Scientist: The target is ThiS, a thiamine biosynthesis protein from Epsilonproteobacteria, and the binder is a nanobody.

The target sequence is MLVCDGVNGMKKVWINGEEREFLDALTLLEMIESLGIMEKVMAAAVNTQIIKQAEWGAFIPKAGDRIELLQFVGGGER

The starting nanobody is EVQLVESGGGVVQPGGSLRLSCAASGSTFIIRNSAWYRQAPGKQRELVALITSRGSTRSADSVKGRFTISRVNAKDTVYLQMNSLRPEDTALYYCYMQLSIRGRYRGYWGQGTLVTVSS

Structure prediction before any mutation:
């Protein structure tokens, strides 16, 4: 078996049903920040699994991942 | 239309330094993420350093402590300071930026600037 560097420089993921391209190796937190919506996103799920906000900075989505960003629209429990 | 223009490449001796620049111009945009990649002959393109929209930076292990990425938003320019250069740093260096234009998020590549480290 060969050990290869996973270098293609870019990855494509789905954000709320739209395909988007990001720098490879960005964390979920960095993706959310780059979209300019950090203050609006209350929750994130990747492939239907909730990723807690404290873990966004350590989670690195993979190519093809389906990410749902859930906006807090007011009146919700916190 | 958006253009990324790299500069600062050249020939340098081992142990030397270079500073690469990548300036974005064209339509109205917000720089979200930026990175430098490099590709040496016969190798895959690899990430060298990135800077996020909030200014956090990260470098490949092979260049940690030697290369520093930075950004000056007022100039729409990203830099790569390369110190203690080694022959294995020889490569074509590419700038990559993710820009937001009217709320749409898109990636752009420069054409590359050549860095050669040799005696």
């Amino acid at each position: 078996m060969l050990v290869c560097d996973g270098v293609n420089g870019m990855k494509k993921v789905w954000i709320n049903g739209e395909e988007r391209e990001f720098l490879d190796a960005l964390t979920l937190l960095e993706m959310i920040e780059s979209l300019g919506i950090m203050e609006k996103v209350m929750a994130a799920a990747v492939n239907t699994q909730i990723i807690k906000q404290a873990e966004w900075g350590a989670f690195i989505p993979k190519a093809g991942d389906r990410i749902e960003l859930l906006q807090f629209v007011g009146g919700g429990e916190r | 239309e958006v253009q990324l223009v790299e500069s600062g490449g050249g020939v340098v001796q081992p142990g030397g330094s270079l500073r690469l620049s990548c300036a974005a111009s064209g339509s109205t945009f917000i720089i979200r993420n930026s990175a430098w990649y490099r590709q040496a002959p016969g190798k895959q393109r690899e990430l060298v350093a990135l800077i996020t929209s909030r200014g956090s930076t990260r470098s490949a292990d092979s260049v940690k402590g030697r290369f520093t990425i930075s950004r000056v938003n007022a100039k729409d320019t990203v830099y790569l300071q390369m110190n203690s250069l080694r022959p294995e740093d020889t490569a074509l260096y590419y700038c990559y930026m993710q820009l937001s234009i009217r709320g749409r998020y898109r990636g752009y590549w420069g054409q590359g600037t050549l860095v050669t480290v040799s005696s």

What is the site like?

Colleague: It spans the target's helical Glu30, Glu33, Ser34, Met38 and Glu39, with strand and loop residues including Met10, Arg20, Leu23, Ala25 and Leu26. Numbering is sequential along each chain, not by an antibody scheme. All structures and outcomes here are computed, not measured.

Scientist: What does R58Y do in the binder's CDR2?

Colleague: The starting design has no reliable placement on the target, so Arg58's partners are unknown. The change ranks worse. The placement stays uncertain, leaving no contacts to explain why.

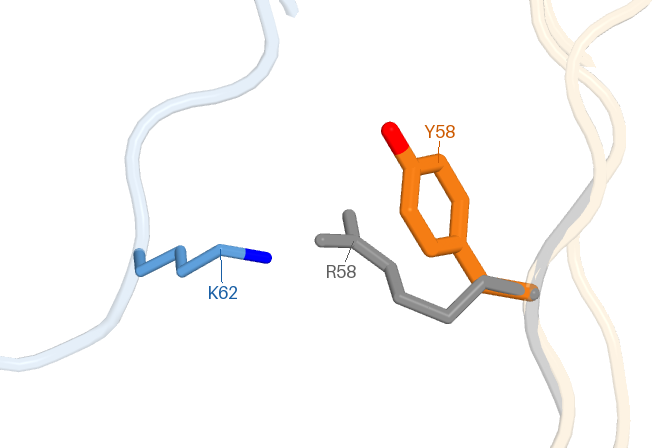
R58Y is shown near target Lys62, with the old side chain gray, the new one orange and target residues blue. The close-ups each come from a single predicted structure, whose polar contacts are dashed; some don't hold up in repeat predictions, and the text doesn't count them.

Scientist: And a smaller side chain there, R58T?

Colleague: Predicted affinity falls against the start, again without a settled pose. Both replacements remove a positive charge, which may matter.

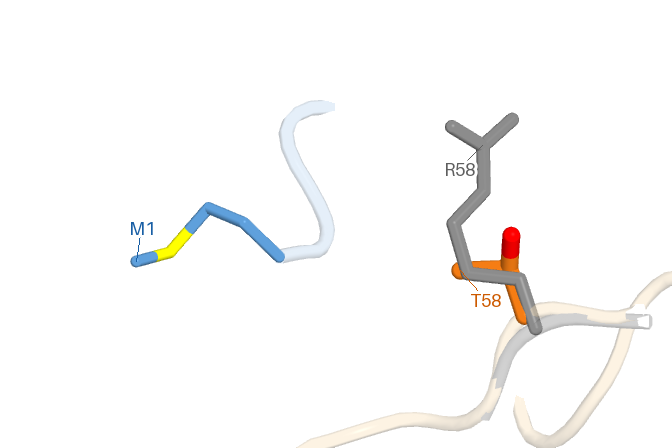
R58T is shown with target Met1.

Scientist: What about R32N in CDR1?

Colleague: Arg32 has no assignable partners either. The design ranks about the same and is no more clearly placed, so the start remains the running best.

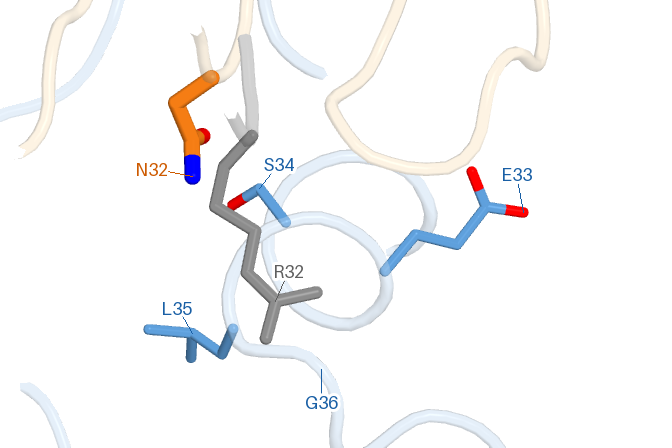
R32N is shown with target Glu33, Ser34, Leu35 and Gly36.

Scientist: Suppose R58H comes with Y96W and Y105V in CDR3?

Colleague: The old contacts are unknown, and the combination is disfavored by the calculation. With no dependable pose, I can't single out a cause.

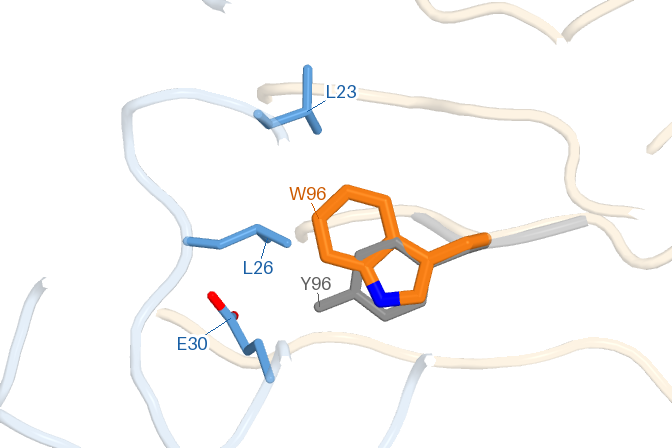
Y96W is shown with target Leu23, Leu26 and Glu30.

Scientist: How about R32K, S100W and Y105D?

Colleague: These also start from unknown contacts. The design ranks better and becomes the running best, now with a defined pose. Binder Lys32 grazes target Ser34, binder Asp105 brushes target Arg20 and Glu21, and Trp100 has no consistent partner. An acid near Arg20 may help, but no one change can take the credit.

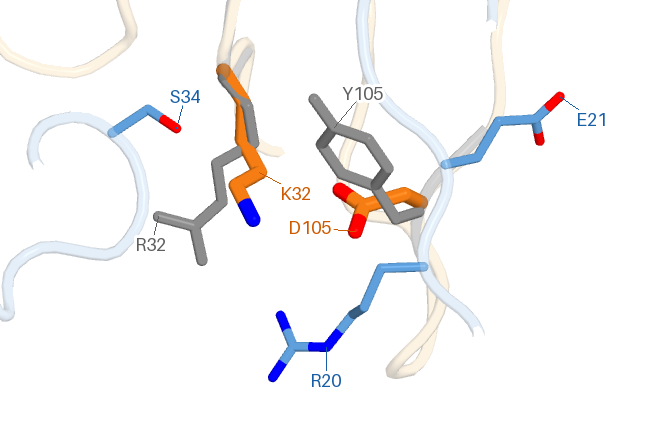
Y105D and R32K are shown with target Arg20, Glu21 and Ser34.

Scientist: From there, what about K32R, R54S and W100S?

Colleague: That reverses two changes, at lightly engaged Lys32 and unengaged Trp100, and removes Arg54, which rests against target Glu33. Predicted affinity falls, and the pose becomes uncertain. Losing a positive charge beside the acidic helix is a plausible cause, though the reversals may contribute.

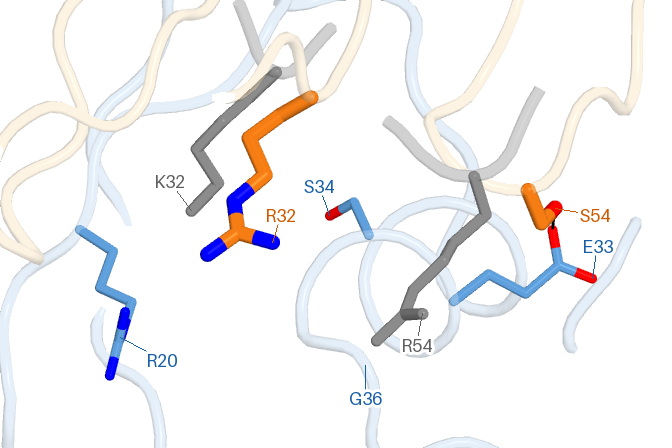
R54S and K32R are shown with target Arg20, Glu33, Ser34 and Gly36.

Scientist: What happens with I30T?

Colleague: Binder Ile30, in CDR1, makes no lasting target contact. The ranking is essentially unchanged, and the change isn't kept. Threonine finds no partner either. Elsewhere, binder Thr52 loses a hydrogen bond to target Glu33 and binder Trp109 leaves target Val7, at no apparent cost.

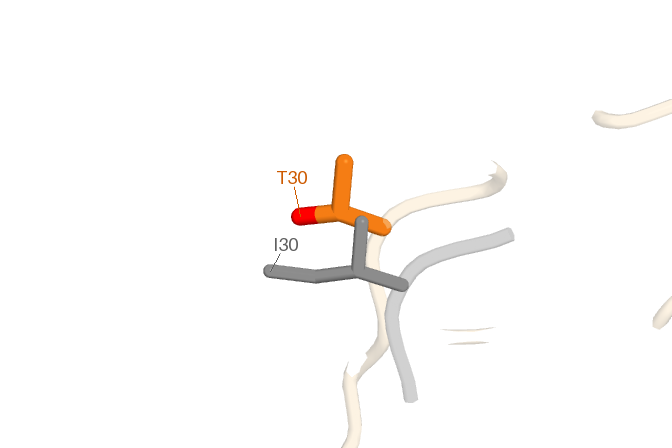
I30T is shown with no target residue close enough to draw.

Scientist: And G55R, S56Y and Y96K together?

Colleague: In CDR2, Gly55 and Ser56 skim target Glu33, while CDR3's Tyr96 lies against target Met10 and Leu23. Predicted affinity holds level, so the running best stands. Arg55 has no regular partner, but Tyr56 meets target Glu30 and Glu33. Lys96 keeps tyrosine's partners, adds Gly9 and hydrogen-bonds to the Asn8 backbone. Burying lysine's charge might offset these gains; extra contacts alone don't ensure a better rank.

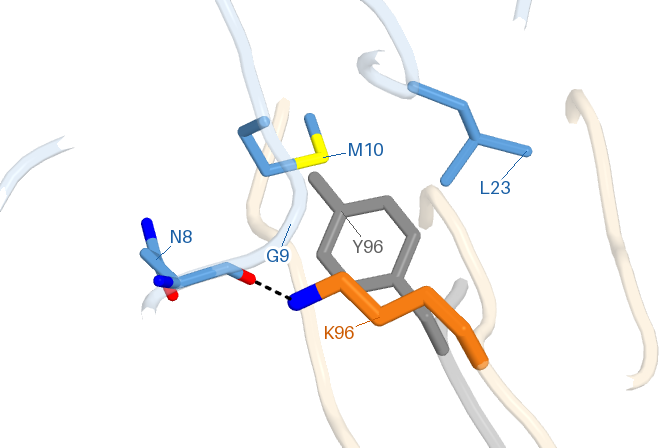
Y96K is shown with target Asn8, Gly9, Met10 and Leu23.

Scientist: What does N33L do?

Colleague: Binder Asn33, in CDR1, sits against target Leu26. The change is expected to enhance affinity greatly, and it joins the running best. Leu33 touches both Leu26 and Ser34, and the pose shifts. In the binder's framework, Tyr37 gains contact with target Gly9 and a hydrogen bond to the Ala25 backbone, and Arg45 reaches target Asn8, while some CDR contacts disappear. Leucine probably suits nonpolar Leu26 better than an amide, which must shed water to be buried.

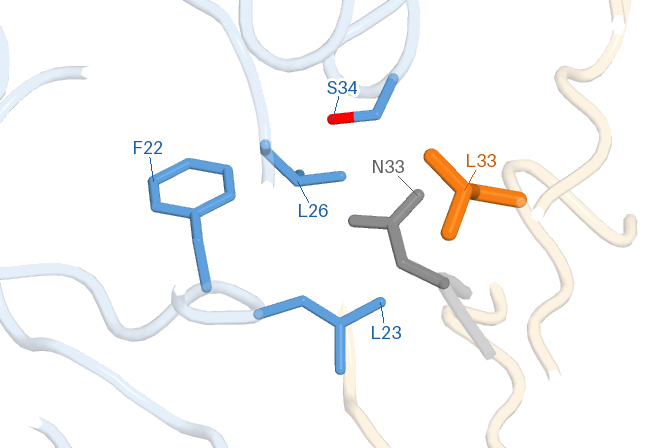
N33L is shown with target Phe22, Leu23, Leu26 and Ser34.

Scientist: With Leu33 in place, how do R58L, Y96R and D105P fare?

Colleague: Binder Arg58 forms a salt bridge with target Glu30 and a hydrogen bond to the Ala25 backbone. Tyr96 covers target Met10 and Leu23, and Asp105 pairs with target Arg20. The design ranks far worse and can't be reliably placed. Removing salt bridges while putting a charge on a nonpolar patch is the likely problem.

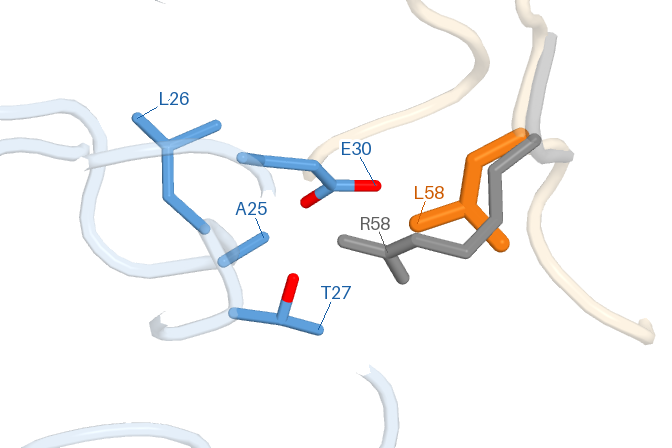
R58L is shown with target Ala25, Leu26, Thr27 and Glu30.

Scientist: What about S53H, Y96M and Q98L?

Colleague: Ser53 only just reaches target Glu33, Tyr96 lies on that same patch, and Gln98 hydrogen-bonds to the backbone and side chain of target Ser34. Predicted affinity falls sharply, with no clear pose. Leucine's side chain can't make glutamine's bonds, which may be part of the reason.

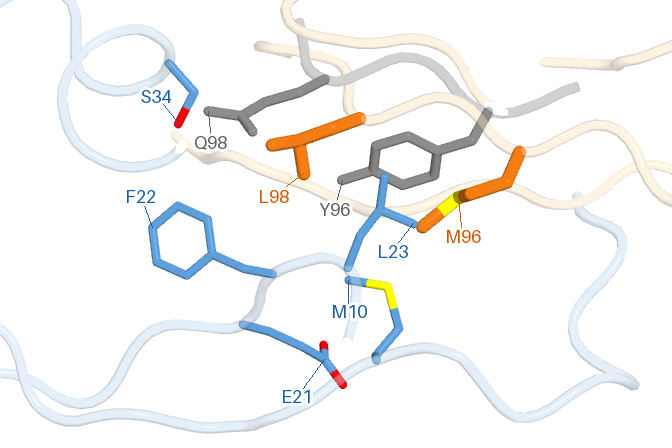
Y96M and Q98L are shown with target Met10, Leu23 and Ser34.

Scientist: And L33V alone?

Colleague: Leu33 spans target Leu26 and Ser34. Valine is strongly disfavored by the calculation. It keeps only Leu26, and binder Tyr37 loses its hold on target Gly9 and Ala25, although Trp109 picks up target Asn8. Being hydrophobic seems insufficient here; leucine's reach and shape probably matter too.

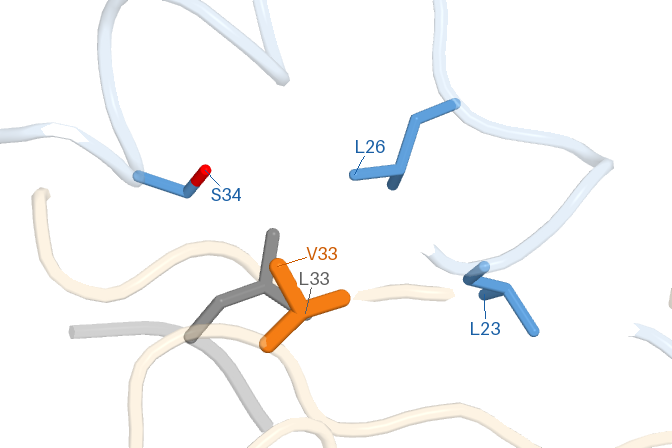
L33V is shown with target Leu23, Leu26 and Ser34.

Scientist: Next door, what does K32S do?

Colleague: Lys32 leans on target Ser34 and hydrogen-bonds to its backbone. The change is expected to reduce affinity. Serine retains both interactions, so the contacts don't explain the result.

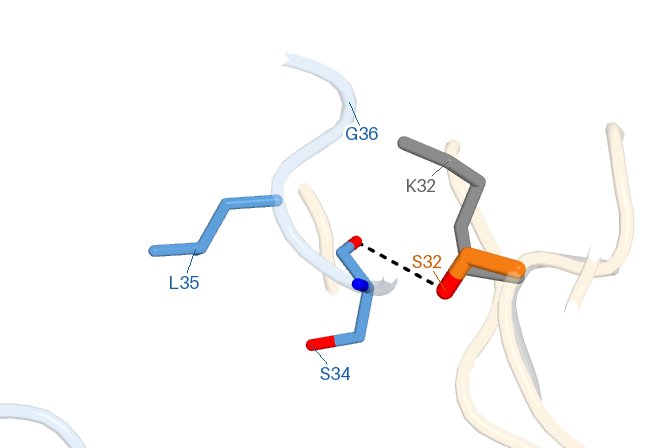
K32S is shown with target Ser34, Leu35 and Gly36.

Scientist: What if K32S comes with L50F and Y96L?

Colleague: Besides Lys32 on target Ser34, this involves Leu50 on target Glu30 and Tyr96 on target Met10 and Leu23. The design ranks far worse than the running best, and its placement is unresolved. Since K32S alone costs less, crowding by phenylalanine or loss of the tyrosine ring probably adds to the damage.

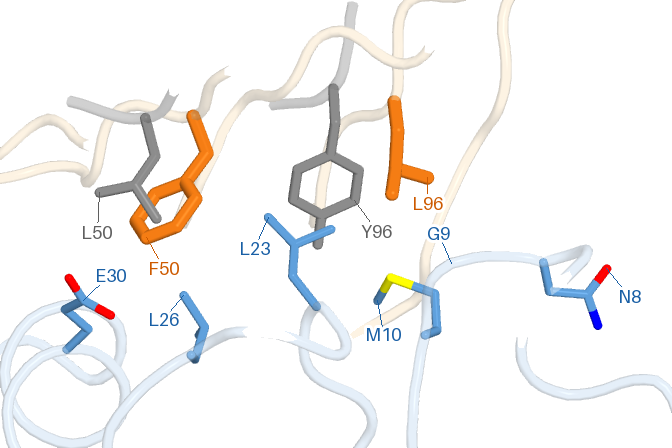
L50F and Y96L are shown with target Met10, Leu23, Leu26 and Glu30.

Scientist: How about K32Y, L50S and R54M?

Colleague: Lys32 and Leu50 have those same partners. Arg54 lies along target Glu33 and Met38, with a backbone hydrogen bond to Glu33 and a salt bridge to Glu39. Predicted affinity falls steeply, and no trustworthy pose remains. Methionine can't replace that charge pair, though any of the changes could be responsible.

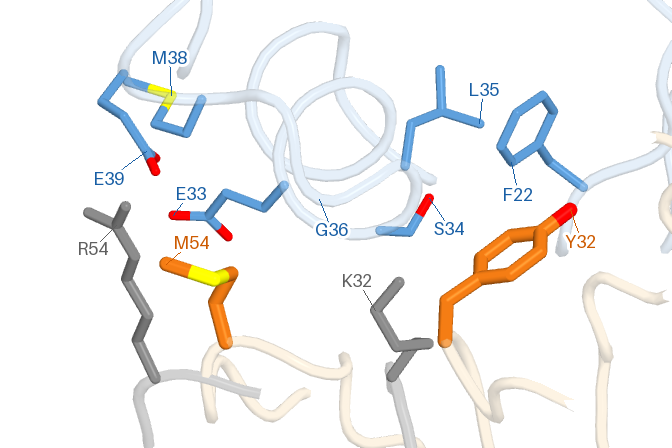
R54M and K32Y are shown with target Glu33, Ser34, Met38 and Glu39.

Scientist: What of K32P, Q98A and R102S?

Colleague: Lys32 and Gln98 both hydrogen-bond to target Ser34, while Arg102 has no stable partner. The calculation disfavors this design. Pro32 and Ala98 still touch Ser34 but lose the bonds, and Ser102 stays unengaged. Binder Thr52 and Arg54 also lose hydrogen bonds to target Glu33. New packing elsewhere apparently doesn't compensate.

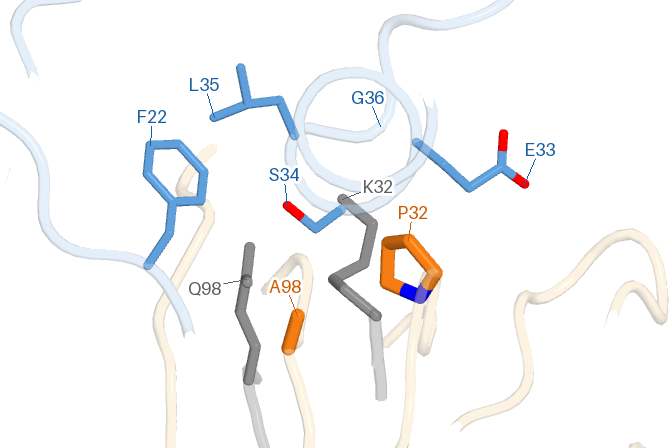
K32P and Q98A are shown with target Phe22, Glu33 and Ser34.

Scientist: And R54T, R58H and Q98V?

Colleague: The arginines pair with target Glu39 and Glu30 respectively, and Gln98 bonds to target Ser34. This set is expected to reduce affinity greatly. Its pose is undetermined, plausibly because several polar anchors on the helix go at once.

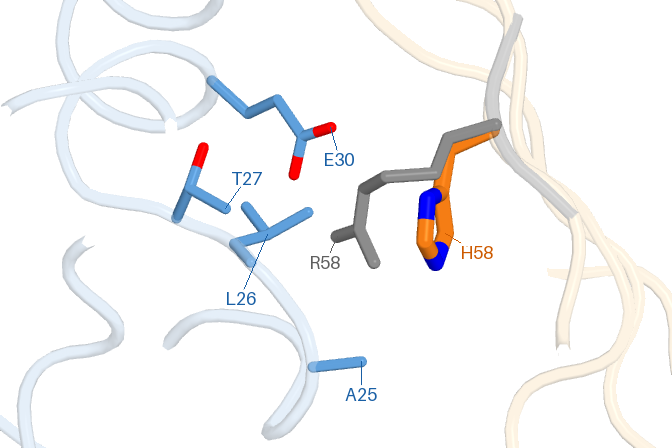
R58H is shown with target Ala25, Leu26, Thr27 and Glu30.

Scientist: What does T52S do?

Colleague: Thr52, in CDR2, presses against target Glu33 and hydrogen-bonds to it. Serine ranks worse. It merely brushes Glu30 and Glu33, while binder Arg54 loses its backbone bond to Glu33 and Gln98 its bond to the target Ser34 side chain. Threonine's methyl group may help hold this network in position.

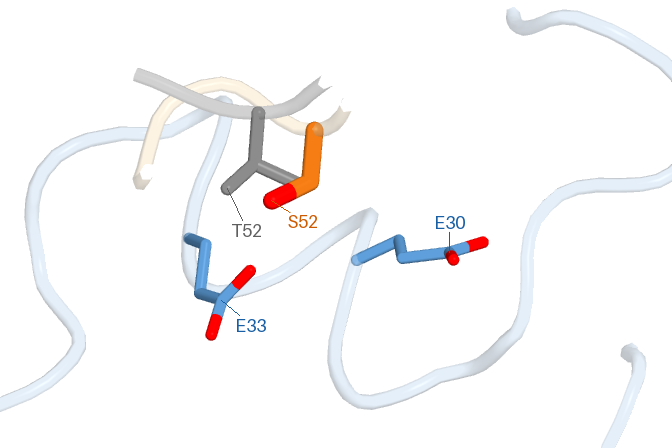
T52S is shown with target Glu30 and Glu33.

Scientist: Which design is best overall?

Colleague: The one carrying R32K, N33L, S100W and Y105D. It ranks far better than the start and has a confidently predicted interface.

Its sequence is EVQLVESGGGVVQPGGSLRLSCAASGSTFIIKLSAWYRQAPGKQRELVALITSRGSTRSADSVKGRFTISRVNAKDTVYLQMNSLRPEDTALYYCYMQLWIRGRDRGYWGQGTLVTVSS

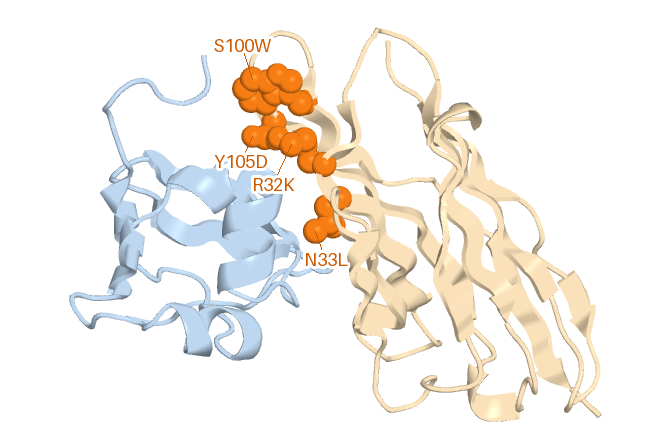
The whole complex shows the target in pale blue and the binder in pale orange, with side chains that differ from the start as orange spheres.

Scientist: So what does this target want from a binder?

Colleague: The predictions most clearly favor leucine at binder position 33, against target Leu26 and Ser34. Nearby, the binder's aromatic Tyr96 and Trp109 cover target Met10 and Leu23, while framework Tyr37 touches Leu23 and hydrogen-bonds to target Asp24 and Ala25.

Along the helix, they favor Thr52 bonded to target Glu33, and Lys32 and Gln98 bonded to target Ser34, with Leu50 against target Glu30. Complementary charges complete the modelled interface: binder Arg54, Arg58 and Asp105 pair with target Glu39, Glu30 and Arg20 respectively.

The calculation argues against asparagine or valine at binder position 33, serine at 32 or 52, and replacing Arg58. It also disfavors designs that strip away the other salt bridges or Gln98's hydrogen bonds, though that evidence comes from combined changes, so each residue's share is uncertain.